The target was CPT85_09390, a UPF0173 metal-dependent hydrolase from the Terrabacteria group. Its site combined loops with neighbouring helix and strand residues, and the binder was a helical minibinder of 87 residues.

Target sequence: MNSTKIKYIGHSAFYFETGSHGILVDPFISNNPVAKFNYKEEIITDIFLTHAHADHMGDAIPISRATKAPITAIFELANYCMAKGALVEGVNFGGKLSYPWGFARFLPAFHSSSTPDGQYAGMPASIMFEINGTKIYHAGDTCLNSEMKTAGEVYKPDIAFLPVGSFYTMDKNEAALAAKWLGVKKVIPMHYNTFDAIKTDIQEFKNMIEKEGIECIILKPGESLEL

Starting binder: GDDEEERIRAIREAIRQLRELAREADNEELKEALEELARELEKGIGKKYRRAAEAVEAFIRDLKEGNFESVEDAIRALRNMARRYSP

Here is the predicted structure of the unmutated complex.
């Protein structure tokens, strides 16, 4: 039976290891002051992007070129990546994408998305993963929004990765409410303390979340959670 | 259908090219990685892989154009593809 490991790279970057597959999400690594990850030491079979901002798209293109792993993203972002030499899979919201390790589904997020050189990159997304039976909601960058209620009722995620840094995304209170709307039993906070603008008292968030009966798992960059 | 036959033909051509490159390779680890990817693709020839032939074609282009920084990087790319396309 294959185990699944969640590695927190830092900021909003994650790596999932399951069986013979390695899934990289929002790989902001080389310019990320807190990142802990070397793709040359890992199997990379899939790359996913929530949106095009530099602190999410990061190193996706050079990693795709080097590993031949495709980048899956909303059509406009995928086309941008393809024009830069990456292998891609362009998708849109709602579709269930099948993989040997499970499924992925792009869901609405409320943010903006343009490439670092200013090109329109389609709408930003949250991504619902099902990896070896575990349902993981990667919120991407978003405000609190009612589509989280739909995701909780229809897709029933087990774990949510939620931005808690305020300023560009949800603050701690909003993220705690998002976790309740999603109906998850576990939260991994992300998108905080990478830069001064998003400095956050993460222990305060953990206390808030656990009062709601939800486990808050604070991972340091480079740490892993075994599922 | 005709699309499935075209995809299978493209994968078979990719396998042929990988095996030709393996016969020409001086580096034994590169040779082994090329042969492994060819075997994995052949085992799964009837399966619907997303863009396997395109990935192999992109790899071959990069190898011939000298776009890998090292033979180890080329071997790593082959091993990633073998994992992705393993049945």

All structures and outcomes were predicted rather than measured, and real binding may differ.

At the start, binder helix 4 lay against target Ser20, Lys40, Ile43 through Asp46, Thr67, Lys68 and Pro70. Helix 3 also met Lys68, and the preceding loop reached target Glu89 and Ser98. Each step made one edit to the best design so far, called the parent.

The first step, Ala77Lys, replaced a helix 4 alanine that rested against target Thr67. The edit pushed predicted binding sharply downward. No reliable binding arrangement emerged, probably because a long, charged side chain did not fit where a methyl group had sat.

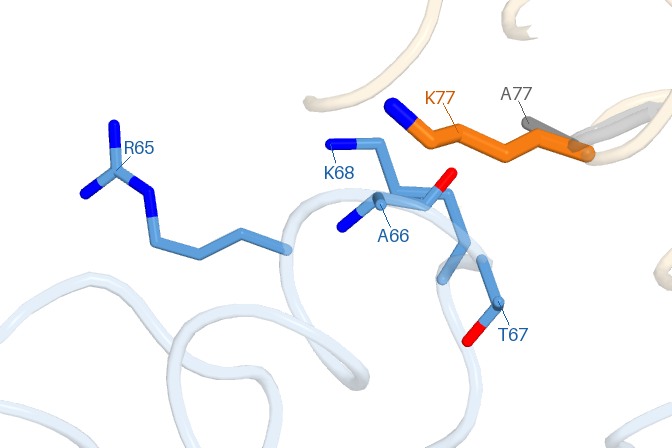
Ala77Lys overlaid on the parent's pose near target Thr67 and Lys68, with the old side chain gray, the new one orange and target residues blue. Dashes in these pictures mark polar contacts in a single prediction; the text counts only contacts that most of the models share.

Arg83Phe changed a helix 4 arginine lying against target Ser20 and Ile43. Afterward, the binder was expected to hold on far more loosely than the parent. It could not be placed with confidence, suggesting that a bulky ring with no polar atoms suited this partly polar patch poorly.

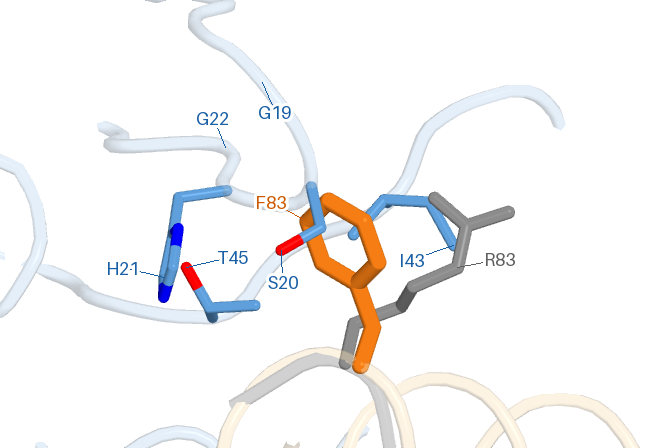
Arg83Phe overlaid on the parent's pose near target Ser20, His21, Ile43 and Thr45.

Arg51Lys altered a loop residue that formed a salt bridge with target Glu89. The prediction was a large reduction in binding. The complex had no well-defined arrangement, so positive charge alone was apparently insufficient here.

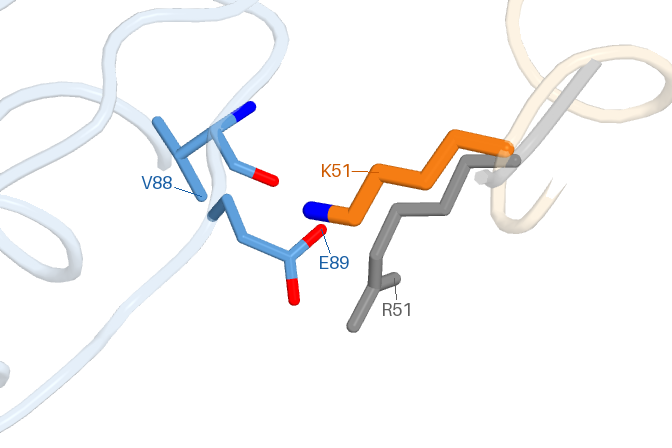
Arg51Lys overlaid on the parent's pose near target Val88 and Glu89.

Ala55Asp replaced a helix 3 alanine that grazed target Lys68 and Leu87. Carrying it, the binder was severely impaired in modelled binding. No dependable placement remained, perhaps because stripping water from a carboxylate beside Leu87 outweighed any attraction to Lys68.

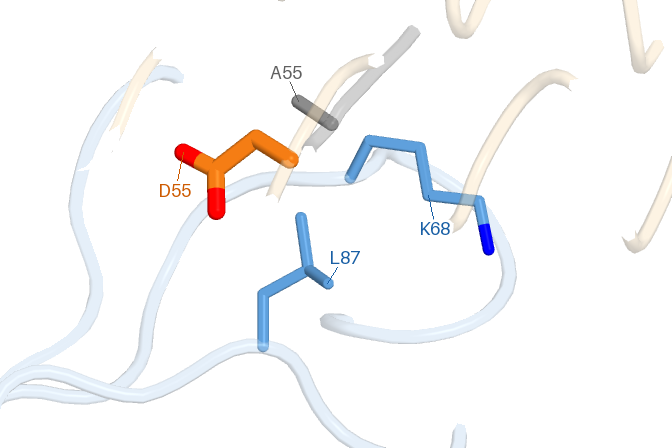
Ala55Asp beside target Lys68 and Leu87.

Ala58Val enlarged another helix 3 alanine that only brushed target Lys68 and Leu87. This drove computed binding steeply down. Valine settled against Leu87, but the binder shifted, suggesting that the branched side chain did not fit the original arrangement.

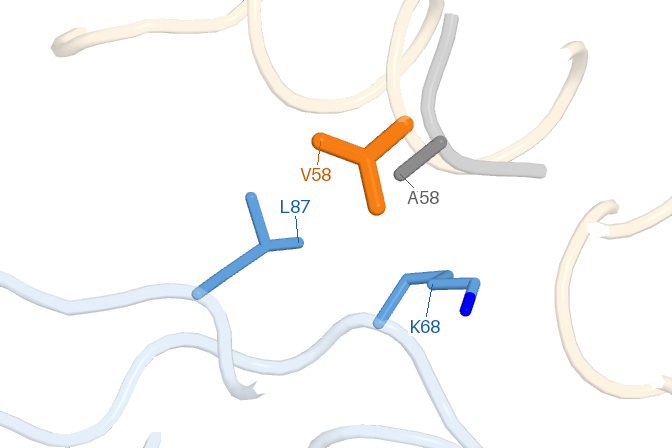
Ala58Val beside target Lys68 and Leu87.

Ala55Leu returned to position 55 and its faint contact with target Lys68 and Leu87. The predicted hold was looser than the parent's. Leucine packed against target Pro70 and Leu87, and binder Asp62 and Phe68 against target Lys68. However, binder Arg51 lost its salt bridge to Glu89, so the added bulk may have disturbed the nearby loop.

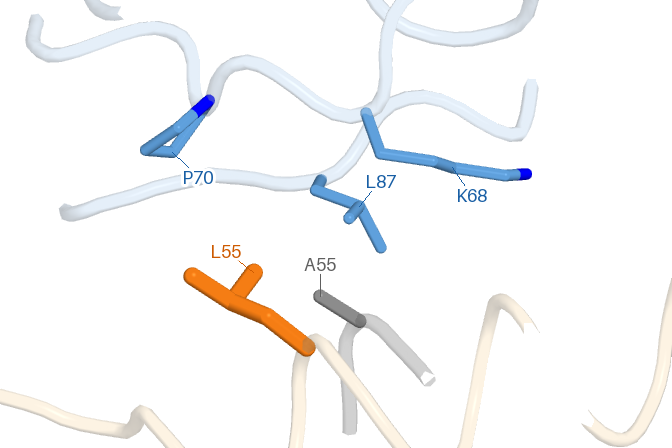
Ala55Leu with target Lys68, Pro70 and Leu87.

Arg84Asn shortened a helix 4 residue that hydrogen-bonded to the target's Thr45 backbone, lay against Thr45 and Pro70, and paired with Asp46. The edit was predicted to reduce binding greatly. Asparagine kept only the Thr45 contacts, implying that arginine's reach and charge mattered.

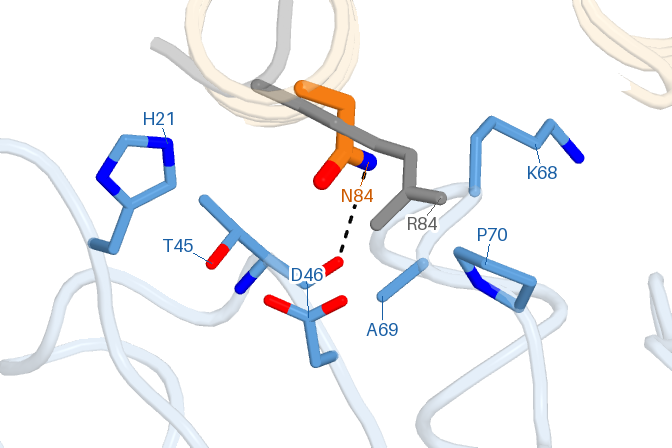
Arg84Asn with target residues including Thr45, Asp46 and Pro70.

Arg83Met replaced the arginine against target Ser20 and Ile43. Relative to the parent, computed binding was heavily impaired. Methionine touched the same residues, but the binder moved and its Arg76 lost the hydrogen bond to the target's Lys40 backbone. Nonpolar packing alone seemed unable to keep helix 4 in place.

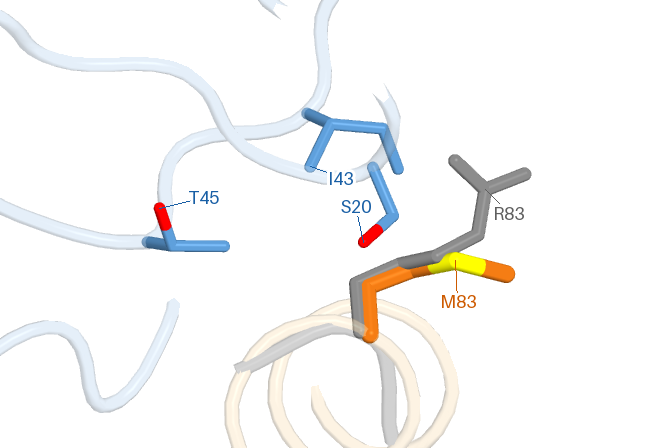
Arg83Met with target Ser20, Ile43 and Thr45.

Arg51Leu exchanged the loop arginine paired with target Glu89 for a hydrophobic residue. The edit moved predicted binding upward, and the variant became the parent. Leucine lay against target Pro70, while binder Ala58 closed onto target Lys68. Covering the nonpolar proline ring was probably worth more than the salt bridge, which had to compete with water.

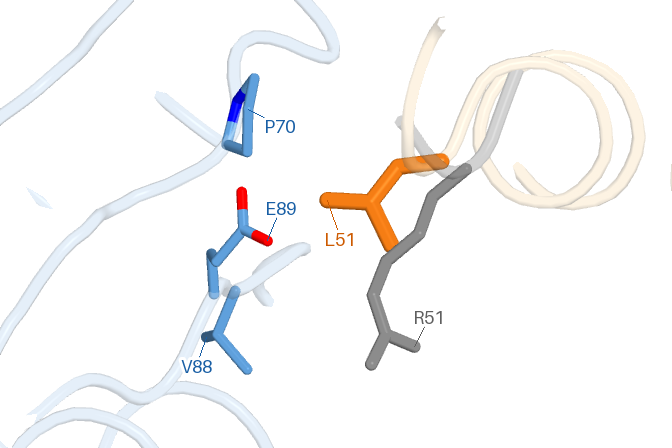
Arg51Leu with target Pro70, Val88 and Glu89.

Met81Ile changed a helix 4 methionine that leaned on target Lys68. The binder was then expected to grip much more weakly than its new parent. It found no reliable position, possibly because isoleucine, branched near the backbone, lacked methionine's reach and flexibility.

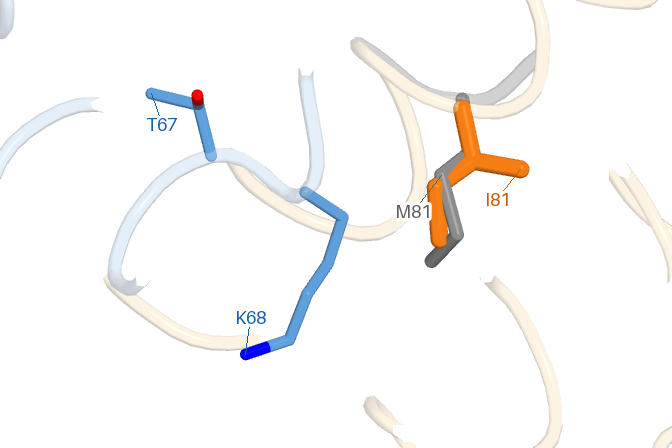
Met81Ile overlaid on the parent's pose near target Thr67 and Lys68.

Arg83His replaced the arginine that touched target Ser20 and Ile43 and, in this parent, bonded to Ser20 through its own backbone. The prediction was enhanced binding, and the edit was carried forward with Arg51Leu. Histidine kept the packing and used its side chain to hydrogen-bond to the Ser20 backbone. Its compact, polar ring probably offered what phenylalanine and methionine could not, although those were tried on the earlier parent.

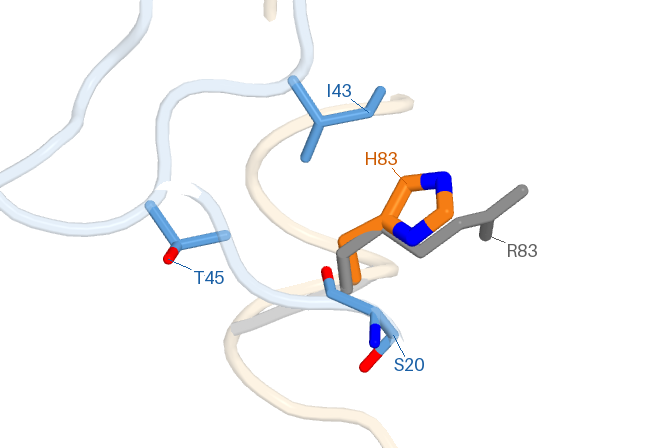
Arg83His with target Ser20, Ile43 and Thr45.

Met81Val shortened the methionine resting on target Lys68. With it, the binder fell far below the parent in modelled binding. Valine still touched Lys68, and the backbone of binder Ser86 bonded to target His21, but binder His83 lost its bond to Ser20. As with isoleucine, a shorter, branched residue may have seated helix 4 poorly.

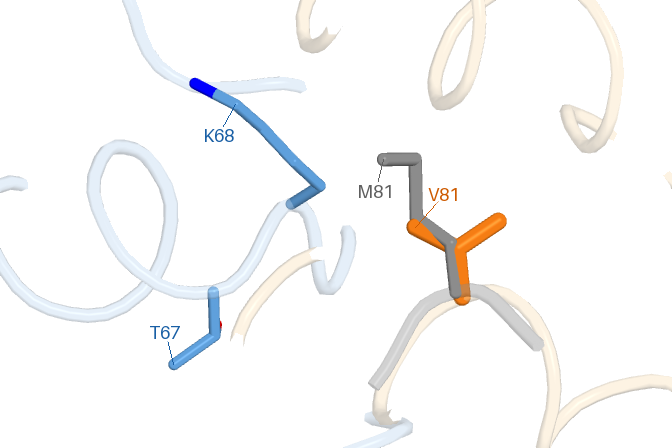
Met81Val beside target Thr67 and Lys68.

Glu54Pro altered a helix 3 residue in marginal contact with target Leu87. Predicted binding stayed essentially level. Proline also only skimmed Leu87, while binder Arg50 lost its packing against target Glu89 and its bond to Ser98, and binder Asn80 lost packing against target Thr67. Proline is often tolerated near the start of a helix, which may have applied here. The edit was not kept.

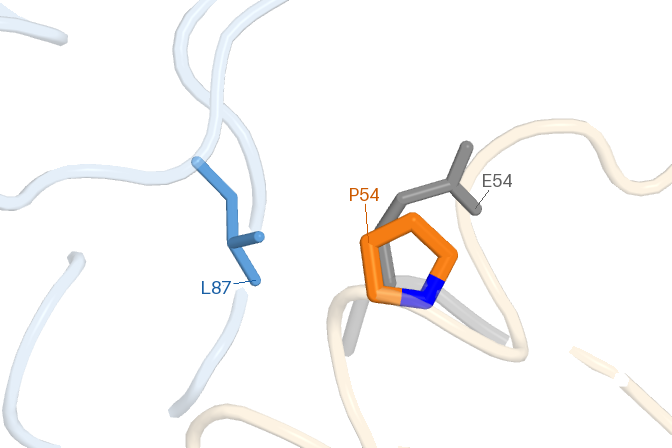
Glu54Pro beside target Leu87.

Pro87Val changed the binder's C-terminal residue, which had no persistent target contact. The expected hold was about as tight as the parent's, and the parent was retained. Hydrogen bonds appeared from the binder's Arg84 backbone to target His21 and from binder Ser86 to target Ser20. Valine itself gained no steady partner, which probably limited its effect.

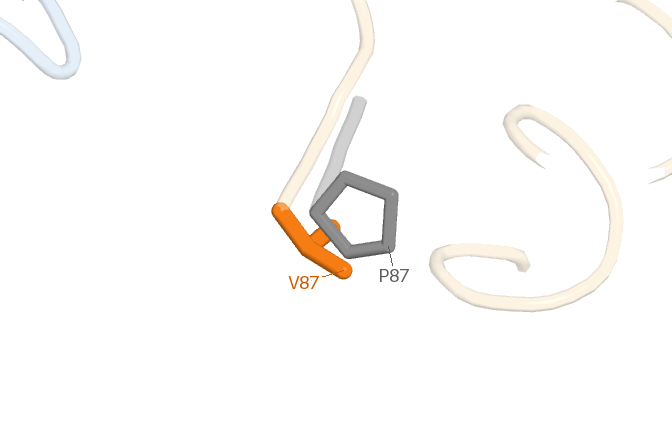
Pro87Val, with no target residue near enough to be drawn.

Arg76Gln removed a helix 4 positive charge close to target Lys40, where the arginine had packed and hydrogen-bonded to the backbone. A large loss of binding was predicted. No confident placement survived, suggesting that arginine's contacts outweighed the repulsion between like charges.

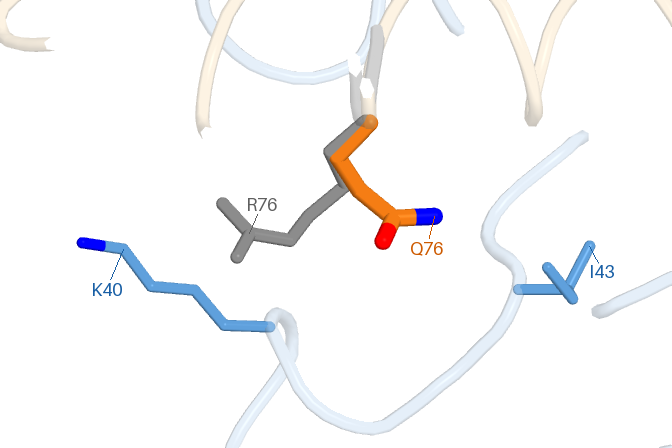
Arg76Gln overlaid on the parent's pose near target Lys40 and Ile43.

Glu54Ser replaced the glutamate that scarcely reached target Leu87. Carrying it, the binder was greatly impaired in computed binding. Serine remained just as peripheral, yet binder His83 lost its bond to the target's Ser20 backbone. The local contacts did not explain why serine fared so differently from proline.

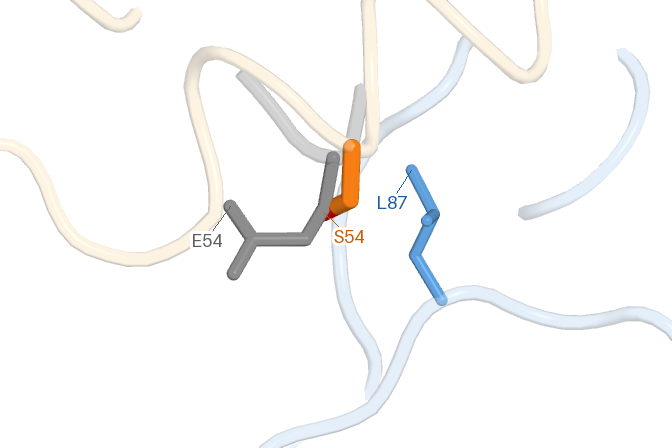
Glu54Ser beside target Leu87.

Leu51Glu put an acid in place of the leucine covering target Pro70. This sent predicted binding far downward. The binder had no reliable position, probably because glutamate gave up hydrophobic packing and brought negative charge near target Glu89.

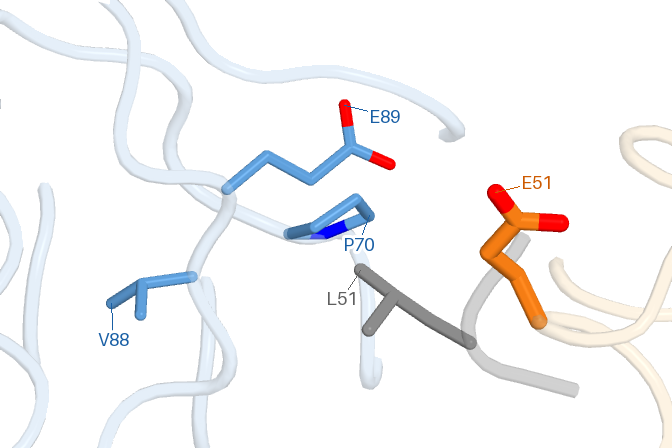
Leu51Glu overlaid on the parent's pose near target Pro70, Val88 and Glu89.

Ala58Asn enlarged the alanine now resting against target Lys68. The binder was modelled as holding on far more loosely than the parent. It shifted, leaving asparagine grazing target Ala83. Binder Arg50 lost its packing against Glu89 and its bond to Ser98, and binder His83 its bond to Ser20. Like valine, asparagine was probably too large here.

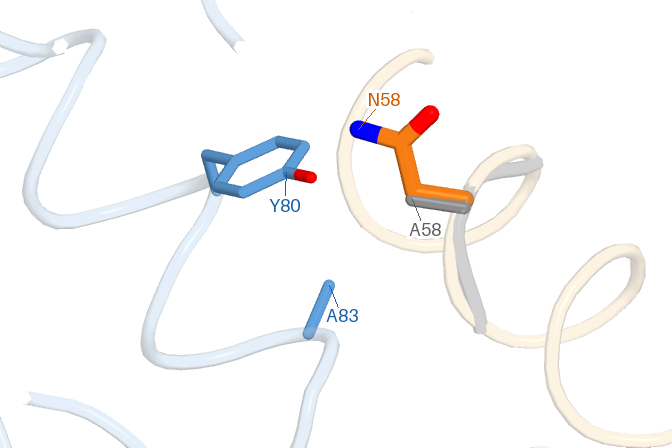
Ala58Asn near target Tyr80 and Ala83, with the parent overlaid on the new pose.

The best design overall carried Arg51Leu and Arg83His. It was predicted to bind far better than the starting binder, with a confidently modelled interface.

Final binder: GDDEEERIRAIREAIRQLRELAREADNEELKEALEELARELEKGIGKKYRLAAEAVEAFIRDLKEGNFESVEDAIRALRNMAHRYSP

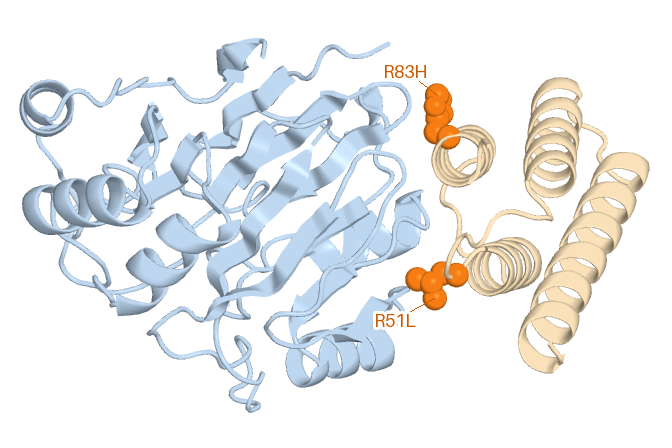
The final complex, with the target pale blue, the binder pale orange and the side chains from Arg51Leu and Arg83His as orange spheres.

Against this target, the predictions favored a largely polar helix 4. Binder Arg76 and Asp73 engaged target Lys40, binder Asn80 bonded to the Ile44 backbone, and the long, positive Arg84 reached target Thr45, Asp46 and Pro70. At binder position 83, histidine did best, combining packing with a hydrogen bond to target Ser20. Around target Thr67 and Lys68, the preferred binder residues were small alanines at 58 and 77 and flexible methionine at 81, alongside Phe59 and Asp62. In the binder's loop, hydrophobic Leu51 suited target Pro70, while Arg50 paired with target Glu89. Binder positions 50, 59, 62, 73 and 80 were never varied, so their roles were inferred from contacts alone.

The predictions disfavored enlarging the binder's alanines at 55, 58 and 77, shortening its arginines at 76 and 84, and placing branched residues at 81, nonpolar residues at 83, lysine or glutamate at 51, or serine at 54.